Student: The target is large ribosomal subunit protein uL29 from the Parcubacteria group.

Target sequence: MKIKMTEIRTKEKPELDRILKDTREELRQLKTKAGAQDLKNVRAIRKLRLVVARVNTHMSELKTKLS

Starting nanobody, numbered sequentially along the chain: QVQLVETGGGLVQPGGSLRLSCTASGFTFSKYAMNWVRQAPGKGLEWLSGISGSGALTYYADSVKGRFTISRDNAKNTLYLQMNSLQPDDTAVYFCAKQEYGAIIEIGEPENLAYWGQGTQVTVSS

In silico complex, binder last:
């Protein structure tokens, strides 16, 4: 399943925090498992870092809307 | 020693509802995305739904969207599938499946579903 920016934009802060938790946990797992399974997961790590960036962008937009 | 145990199956009339449970042990449940898959008699496996490790993201196959709801309780190490508006075509063995790795990306990809329960039978018949 692909995680789209349009899906992220439908979320409020509690859900965004949980998405960050899931994403950081998978990054931790891939860094450990990538050492065991080689570089096949390099693209997966890039995708997960993009999710973090997109969530942080949306959180910033929510703060702007509140002001 | 990953263990997944499905319960809650049974016989129900068309239009009825059932809630399936999957109790997990042998791994840190909240760190992994989880999935429901079913197999109807004489047919192949059909992925139904997936949920991220925290529960923040849920996904559904078109065949069950709007009728089935996936959820999880990470304090109880339990995955759920609420099934409403059941029809005879929903008759199948229902499995929960753990991804080999990952909490959020590539939920429901067949090559990533490494551990499965024994399944629970759901029969929808008048």
């Amino acid at each position: 399943m692909k995680i789209k920016m349009t899906e992220i934009r439908t979320k409020e802060k509690p859900e965004l925090d949980r998405i960050l938790k899931d994403t950081r946990e998978e990054l931790r797992q891939l860094k450990t498992k990538a050492g065991a399974q080689d570089l096949k997961n390099v693209r997966a790590i890039r995708k997960l870092r993009l999710v973090v960036a997109r969530v942080n962008t949306h959180m910033s937009e929510l703060k702007t809307k509140l002001s | 020693q990953v263990q997944l145990v499905e319960t809650g199956g049974g016989l129900v009339q068309p239009g009825g509802s059932l809630r399936l449970s999957c109790t997990a042990s042998g791994f840190t449940f909240s760190k992994y995305a989880m999935n429901w898959v079913r197999q109807a008699p004489g047919k192949g496996l059909e992925w139904l739904s997936g949920i991220s490790g925290s529960g923040a993201l849920t996904y559904y196959a078109d065949s069950v969207k709007g009728r089935f709801t996936i959820s999880r309780d990470n304090a109880k190490n339990t995955l759920y599938l609420q099934m409403n508006s059941l029809q005879p075509d929903d008759t199948a063995v229902y499995f929960c499946a753990k991804q080999e790795y990952g909490a959020i990306i590539e939920i429901g990809e067949p090559e990533n579903l490494a551990y499965w329960g024994q399944g629970t039978q759901v029969t929808v018949s008048s």

Tutor: Every structure and binding outcome here is computed rather than measured.

Student: What happens with the nanobody swaps K31R, G53K, L57Y and Y101Q?

Tutor: Predicted affinity decreases sharply, so the starting design remains the baseline. There, binder Leu57 in CDR2 rests against target Ile3, Glu7 and Ile19, while binder Tyr101 in CDR3 meets target Leu30 and Lys33. Larger residues at 53 and 57 may crowd CDR2, but the mutant has no reliable pose to show it.

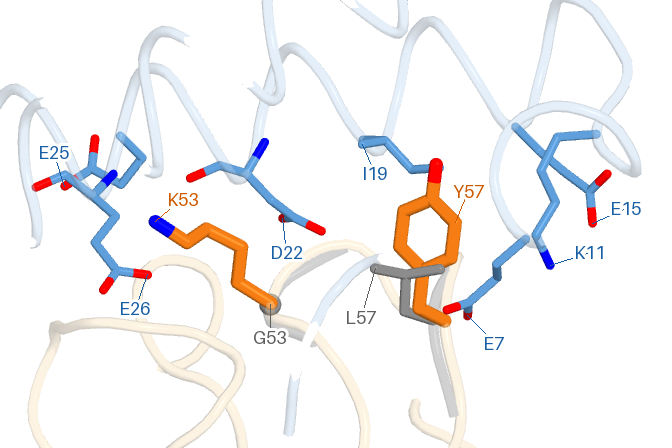
L57Y and G53K on the baseline pose, with old side chains gray, new ones orange, and target residues including Glu7, Ile19 and Asp22 blue. Throughout, dashed lines are the polar contacts of just the one model drawn; the text counts only contacts that most of the models share.

Student: What about K31N with E100Q?

Tutor: Predicted affinity is essentially unchanged, and the baseline stays. In CDR1, Asn31 keeps lysine's contacts with target Glu25 and Gln29 and adds a hydrogen bond to Glu25, without evident benefit. Binder position 100 makes no lasting contact either way.

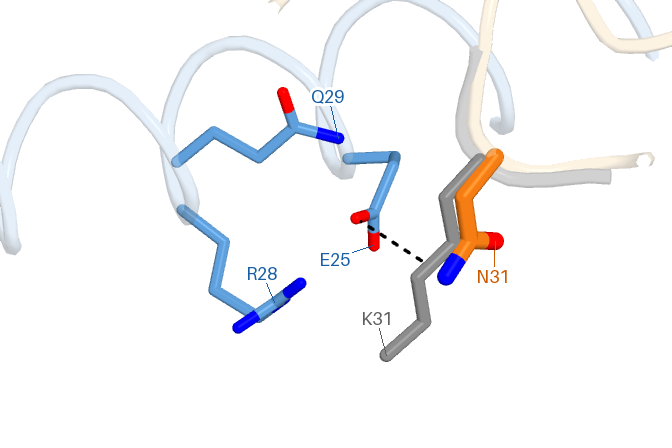
K31N beside target Glu25, Arg28 and Gln29.

Student: And S52G, Y59R, I104L and I105R?

Tutor: The calculation disfavors this mutant and cannot place it confidently. Glycine removes the binder hydroxyl that bonds to target Asp22. Binder Ile105 lies against target Glu26, Lys47 and Leu48, where arginine might be repelled by the lysine, though no swap is isolated.

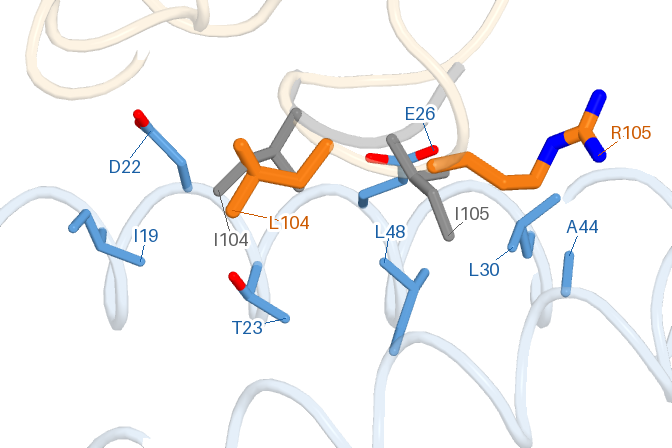
I104L and I105R with target Ile19, Glu26 and Leu48.

Student: How do G102A and I104D fare?

Tutor: They are strongly disfavored by the calculation, with no dependable pose. In the baseline, CDR3's Ile104 touches target Ile3, Ile19, Asp22 and Glu26. Aspartate would put a negative charge among two hydrophobic residues and two acids, a likely mismatch, although losing the flexible binder Gly102 could also matter.

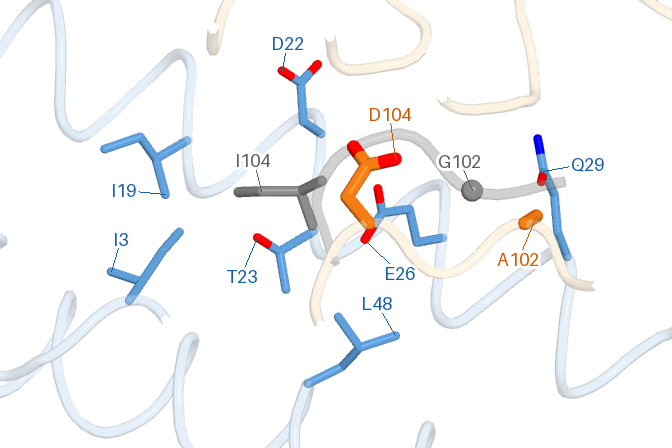
I104D and G102A with target Ile3, Ile19, Asp22, Glu26 and Gln29.

Student: What comes of A56E, A103Y, I104Y and I105Y?

Tutor: Predicted affinity decreases greatly, and the placement becomes uncertain. Binder residues 103 to 105 all hydrogen bond to target Glu26 through their backbone in the baseline. Three consecutive aromatic rings may be too bulky to let the loop sit that close.

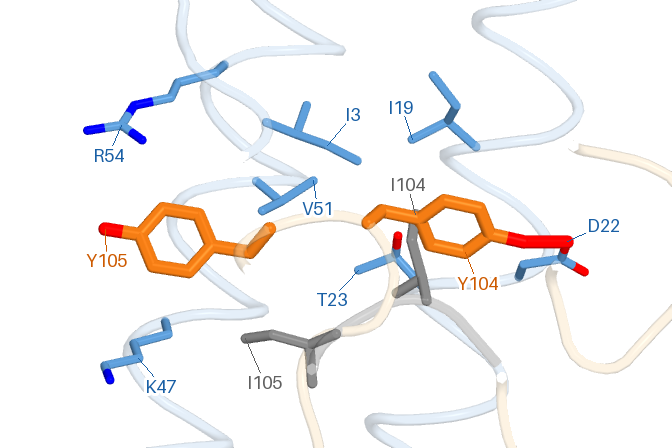
I104Y and I105Y near target Ile19, Asp22 and Lys47.

Student: How about K31S, S52W, L57S and I104A?

Tutor: The calculation strongly disfavors them, and no convincing complex emerges. Binder Leu57 and Ile104 both cover target Ile3 and Ile19, so shrinking both probably exposes that hydrophobic patch. Tryptophan also replaces the small serine that bonds to target Asp22.

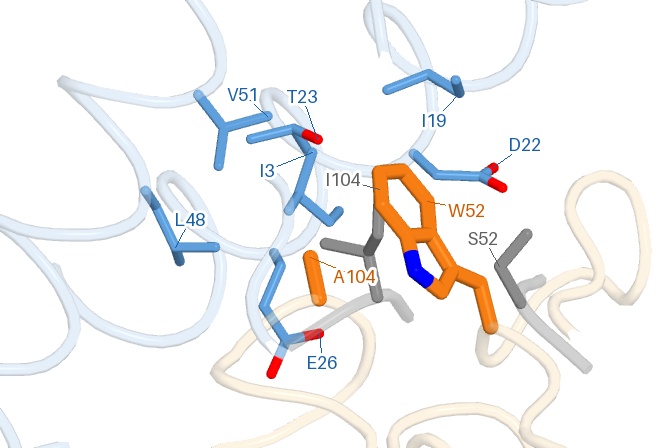
I104A and S52W with target Ile3, Ile19 and Asp22.

Student: What do S54A and I105L do?

Tutor: Predicted affinity increases, and this mutant becomes the baseline. Binder Leu105 keeps isoleucine's contacts and also reaches target Ala44. Binder Ala54 gives up the side-chain bond to target Asp22, but its backbone bonds to Arg18 and Asp22. Nearby, binder Gly53 gains a backbone bond to target Asp22, and binder Ala56 gains one to target Lys11 while touching Glu15. CDR2 may be seating better, but the two swaps share the credit.

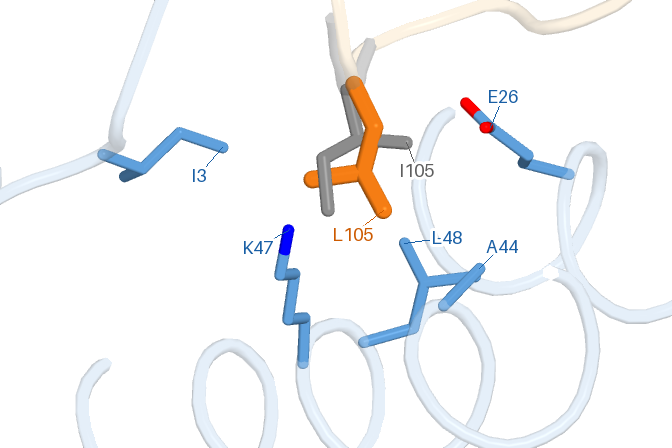
I105L among target Glu26, Ala44, Lys47 and Leu48.

Student: And L57T with L105G?

Tutor: That pair is heavily disfavored by the calculation and lacks a trustworthy pose. Threonine is shorter and more polar than the leucine facing target Ile3 and Ile19, while glycine offers no side chain to target Ala44 and Leu48. Lost hydrophobic packing is the likely cost.

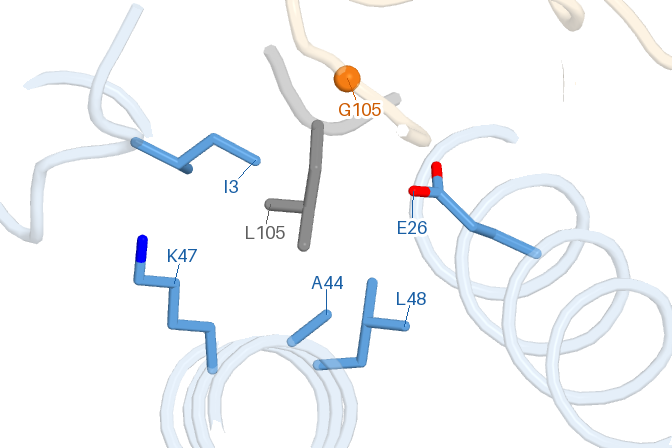
L105G on the baseline pose, near target Ala44, Lys47 and Leu48.

Student: What about K31N, G53Y, Y59K and I107V?

Tutor: Predicted affinity decreases steeply, with the binding mode unresolved. Asn31 is tolerated in an earlier mutant, so suspicion falls elsewhere. Binder Gly53 brings its backbone right up to target Asp22, perhaps leaving no room for tyrosine, and Y59K removes the ring against target Met1.

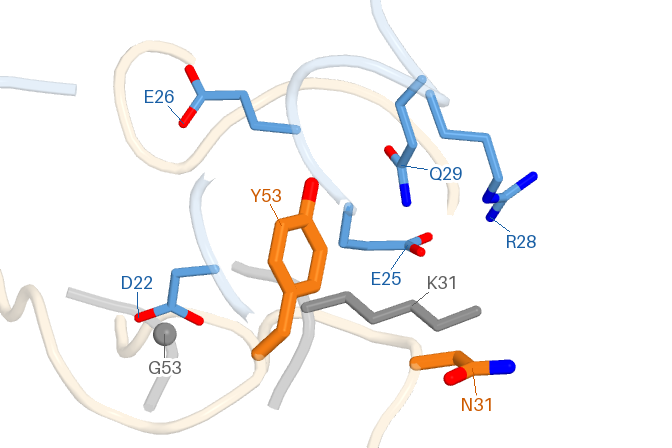
G53Y and K31N with target Asp22, Glu25 and Gln29.

Student: How does Y59F with P110L turn out?

Tutor: It is favored by the calculation, and both swaps join the baseline. In CDR2, Phe59 leans on target Met1 as tyrosine does, so the hydroxyl seems dispensable against this nonpolar partner. Binder position 110 has no stable contact before or after, while binder Tyr101 regains contact with target Leu30. These small differences do not clearly explain the gain.

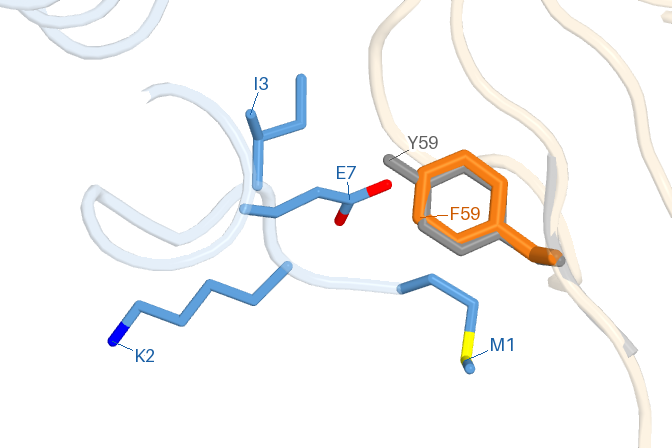
Y59F beside target Met1, Lys2, Ile3 and Glu7.

Student: What is the result for L105V and E106I?

Tutor: Predicted affinity decreases a great deal, and the pose is unreliable. Isoleucine cannot form binder Glu106's salt bridge to target Lys47, and valine may be too short to span target Ala44 and Leu48. Either loss could be responsible.

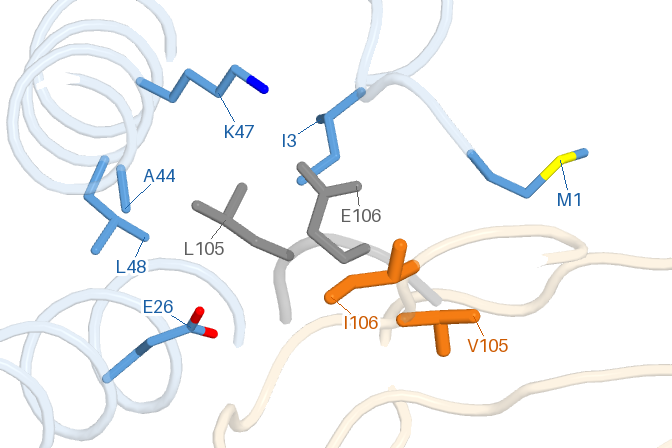
L105V and E106I on the baseline pose, with target Ala44, Lys47 and Leu48.

Student: And K31R, Q99P, E106D and E109D?

Tutor: The calculation favors this mutant, so all four carry forward. Binder Asp106 preserves the salt bridge to target Lys47 with a shorter side chain. Arg31, like the lysine it replaces, contacts target Glu25 and Gln29 and sits near the similarly charged Arg28. Binder Pro99 and Asp109 make no persistent contacts. The interface offers no clear explanation, though proline might stiffen CDR3 usefully.

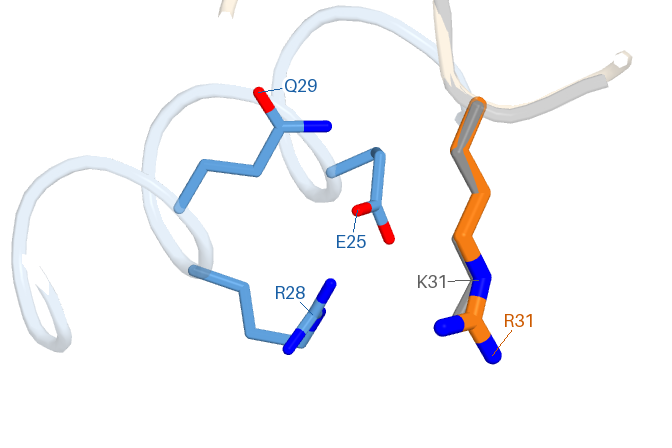
K31R near target Glu25, Arg28 and Gln29.

Student: What happens with R31S and I107R?

Tutor: Predicted affinity decreases sharply. Binder Ser31 bonds to target Glu25 and removes the positive charge near Arg28, which looks harmless. However, binder position 107 loses its backbone bond to target Met1, and CDR2 trades contacts with target Glu7, Lys11 and Glu15 for others at Arg18 and Asp22. I107R is the likelier cause, though it is not isolated.

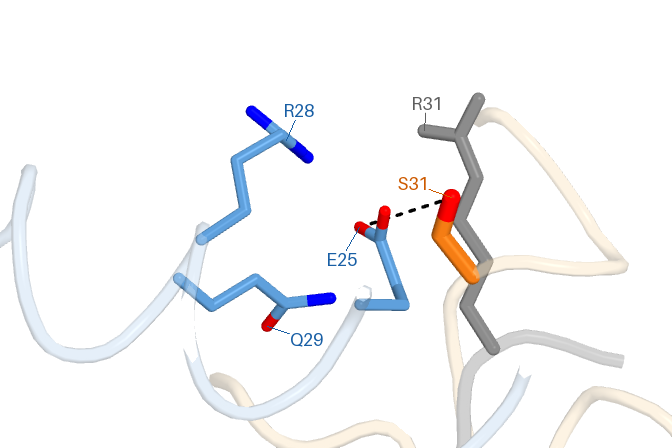
R31S with target Glu25, Arg28 and Gln29.

Student: How about T58Q, Y101W, I104N and N112H?

Tutor: They are strongly disfavored by the calculation, which finds no settled pose. Polar asparagine probably suits target Ile3 and Ile19 less than isoleucine does. Tryptophan also lacks the hydroxyl of binder Tyr101, a residue that hydrogen bonds to target Lys33.

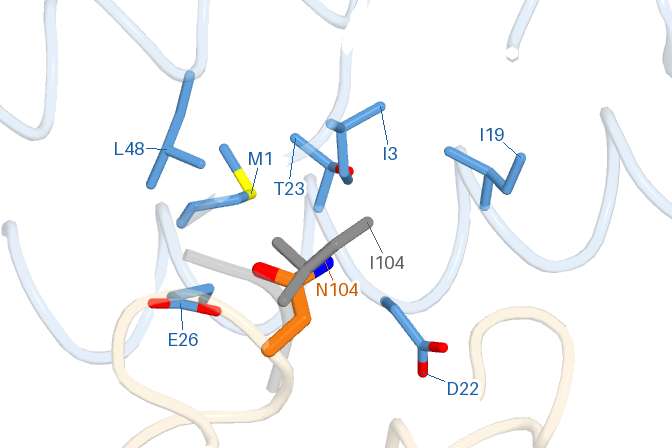
I104N among target Ile3, Ile19, Asp22 and Glu26.

Student: What do R31K, A54S, L105G and E111G give?

Tutor: A large decrease in predicted affinity. Binder Gly105 keeps its backbone bond to target Glu26 but loses all of leucine's packing on Glu26, Ala44, Lys47 and Leu48, suggesting that the bond alone is insufficient. With Ser54 restored, the contacts gained earlier by binder Gly53 and Ala56 also disappear.

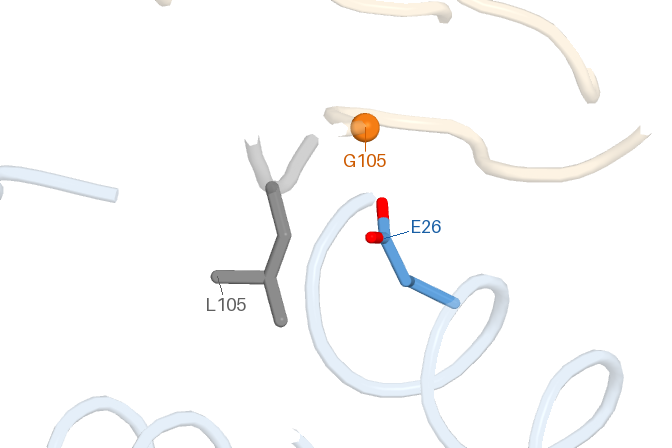
L105G beside target Glu26, with the old binder laid onto the new pose.

Student: And S52T, G53K, F59M and I104Y?

Tutor: The calculation disfavors this mutant by a wide margin and leaves its position in doubt. Binder Ser52 and Gly53 both bond to target Asp22 in the baseline, and binder Ile104 touches the same residue. Enlarging all three plausibly overcrowds the spot where the two loops meet.

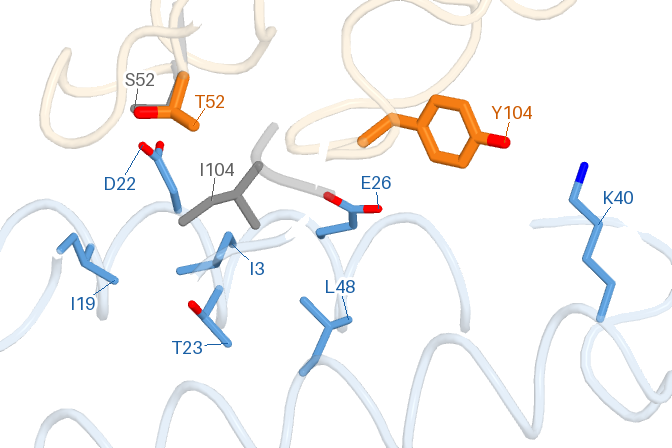
I104Y and S52T on the baseline pose, near target Ile19, Asp22 and Glu26.

Student: How do R31N, A54S, L57S and I107V fare?

Tutor: Predicted affinity decreases greatly, and the nanobody shifts. Binder Ser57 hydrogen bonds to target Arg18, Ile19 and Asp22 but gives up leucine's packing on Ile3 and Glu7. Binder Asn31 disengages, and Val107 lacks the backbone bond to target Met1. The new polar bonds apparently fail to repay those losses.

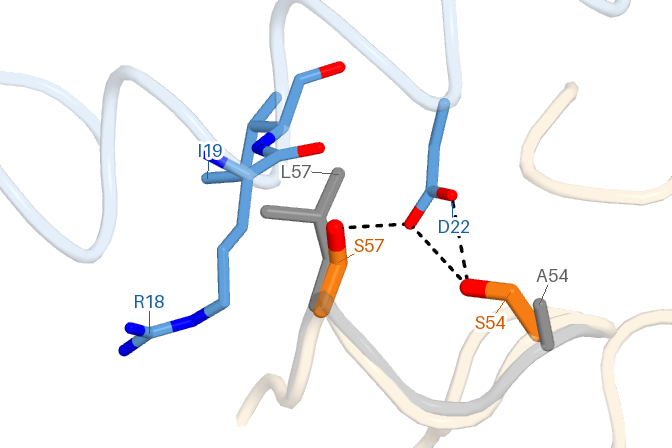
L57S and A54S with target Arg18, Ile19 and Asp22, the old binder overlaid on the new pose.

Student: What about A56Y with F59L?

Tutor: This pair is strongly disfavored by the calculation, without a credible pose. Binder Ala56 fits against target Glu15 and Ile19 while bonding to Lys11, so tyrosine may push the loop away. Leucine may also cover target Met1 less well than a ring.

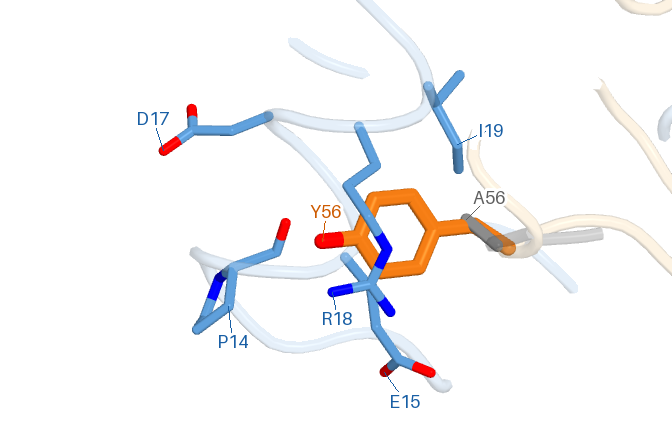
A56Y on the baseline pose, near target Glu15, Arg18 and Ile19.

Student: And Y32Q with I104M?

Tutor: Predicted affinity decreases steeply. Binder Met104 retains the backbone bond to target Glu26, but its side chain leaves Ile3 and Ile19 for Thr23 and Leu48. CDR2 also loses target Glu7, Lys11 and Glu15. Binder position 32 only grazes target Gln29 either way, hinting that shape at 104 matters as well as hydrophobicity, though Y32Q could contribute.

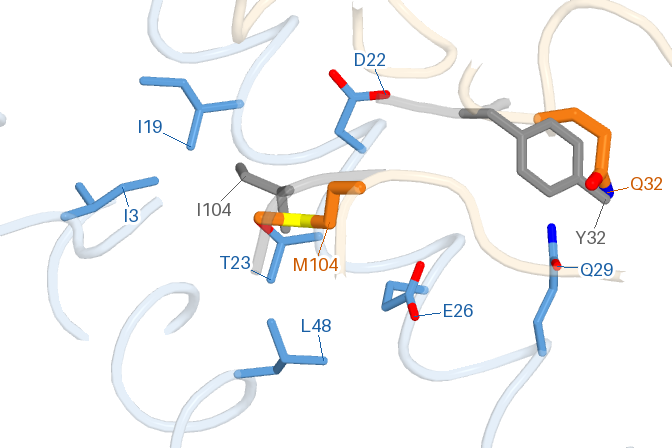
I104M and Y32Q with target Ile3, Ile19, Thr23, Gln29 and Leu48.

Student: Which design is best overall?

Tutor: The baseline carrying K31R, S54A, Y59F, Q99P, I105L, E106D, E109D and P110L. Its predicted affinity is far above the starting design's, and its interface is modelled with confidence.

Final sequence: QVQLVETGGGLVQPGGSLRLSCTASGFTFSRYAMNWVRQAPGKGLEWLSGISGAGALTFYADSVKGRFTISRDNAKNTLYLQMNSLQPDDTAVYFCAKPEYGAILDIGDLENLAYWGQGTQVTVSS

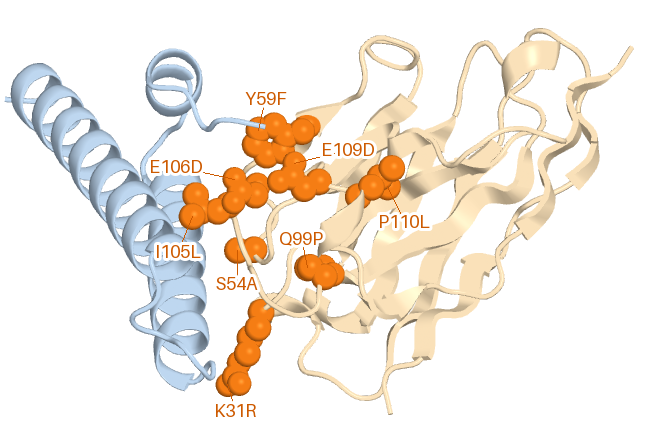
The final complex, with the target pale blue, the binder pale orange and side chains that differ from the start as orange spheres.

Student: What does this target want from a binder?

Tutor: The predictions favor well-fitted hydrophobic side chains: binder Leu57 and Ile104 over target Ile3 and Ile19, binder Leu105 against target Ala44 and Leu48, and aromatic binder Trp47 and Phe59 on target Met1.

They also favor small residues where the binder's backbone approaches the target helix. Ser52, Gly53 and Ala54 bond to target Asp22, Ala56 to target Lys11, Gly102 to target Gln29, and the backbone of 103 to 105 to target Glu26. Around these, an acid at binder position 106 pairs with target Lys47, Tyr101 meets target Lys33, and Ile107's backbone holds target Met1. Binder position 31 seems more permissive.

The calculation disfavors mutants that add bulk at 52, 53 or 56, shorten 57 or 105, remove the acid at 106, or replace Ile104, even with another hydrophobic residue. Since the swaps all come in combinations, these preferences for individual positions remain inferences.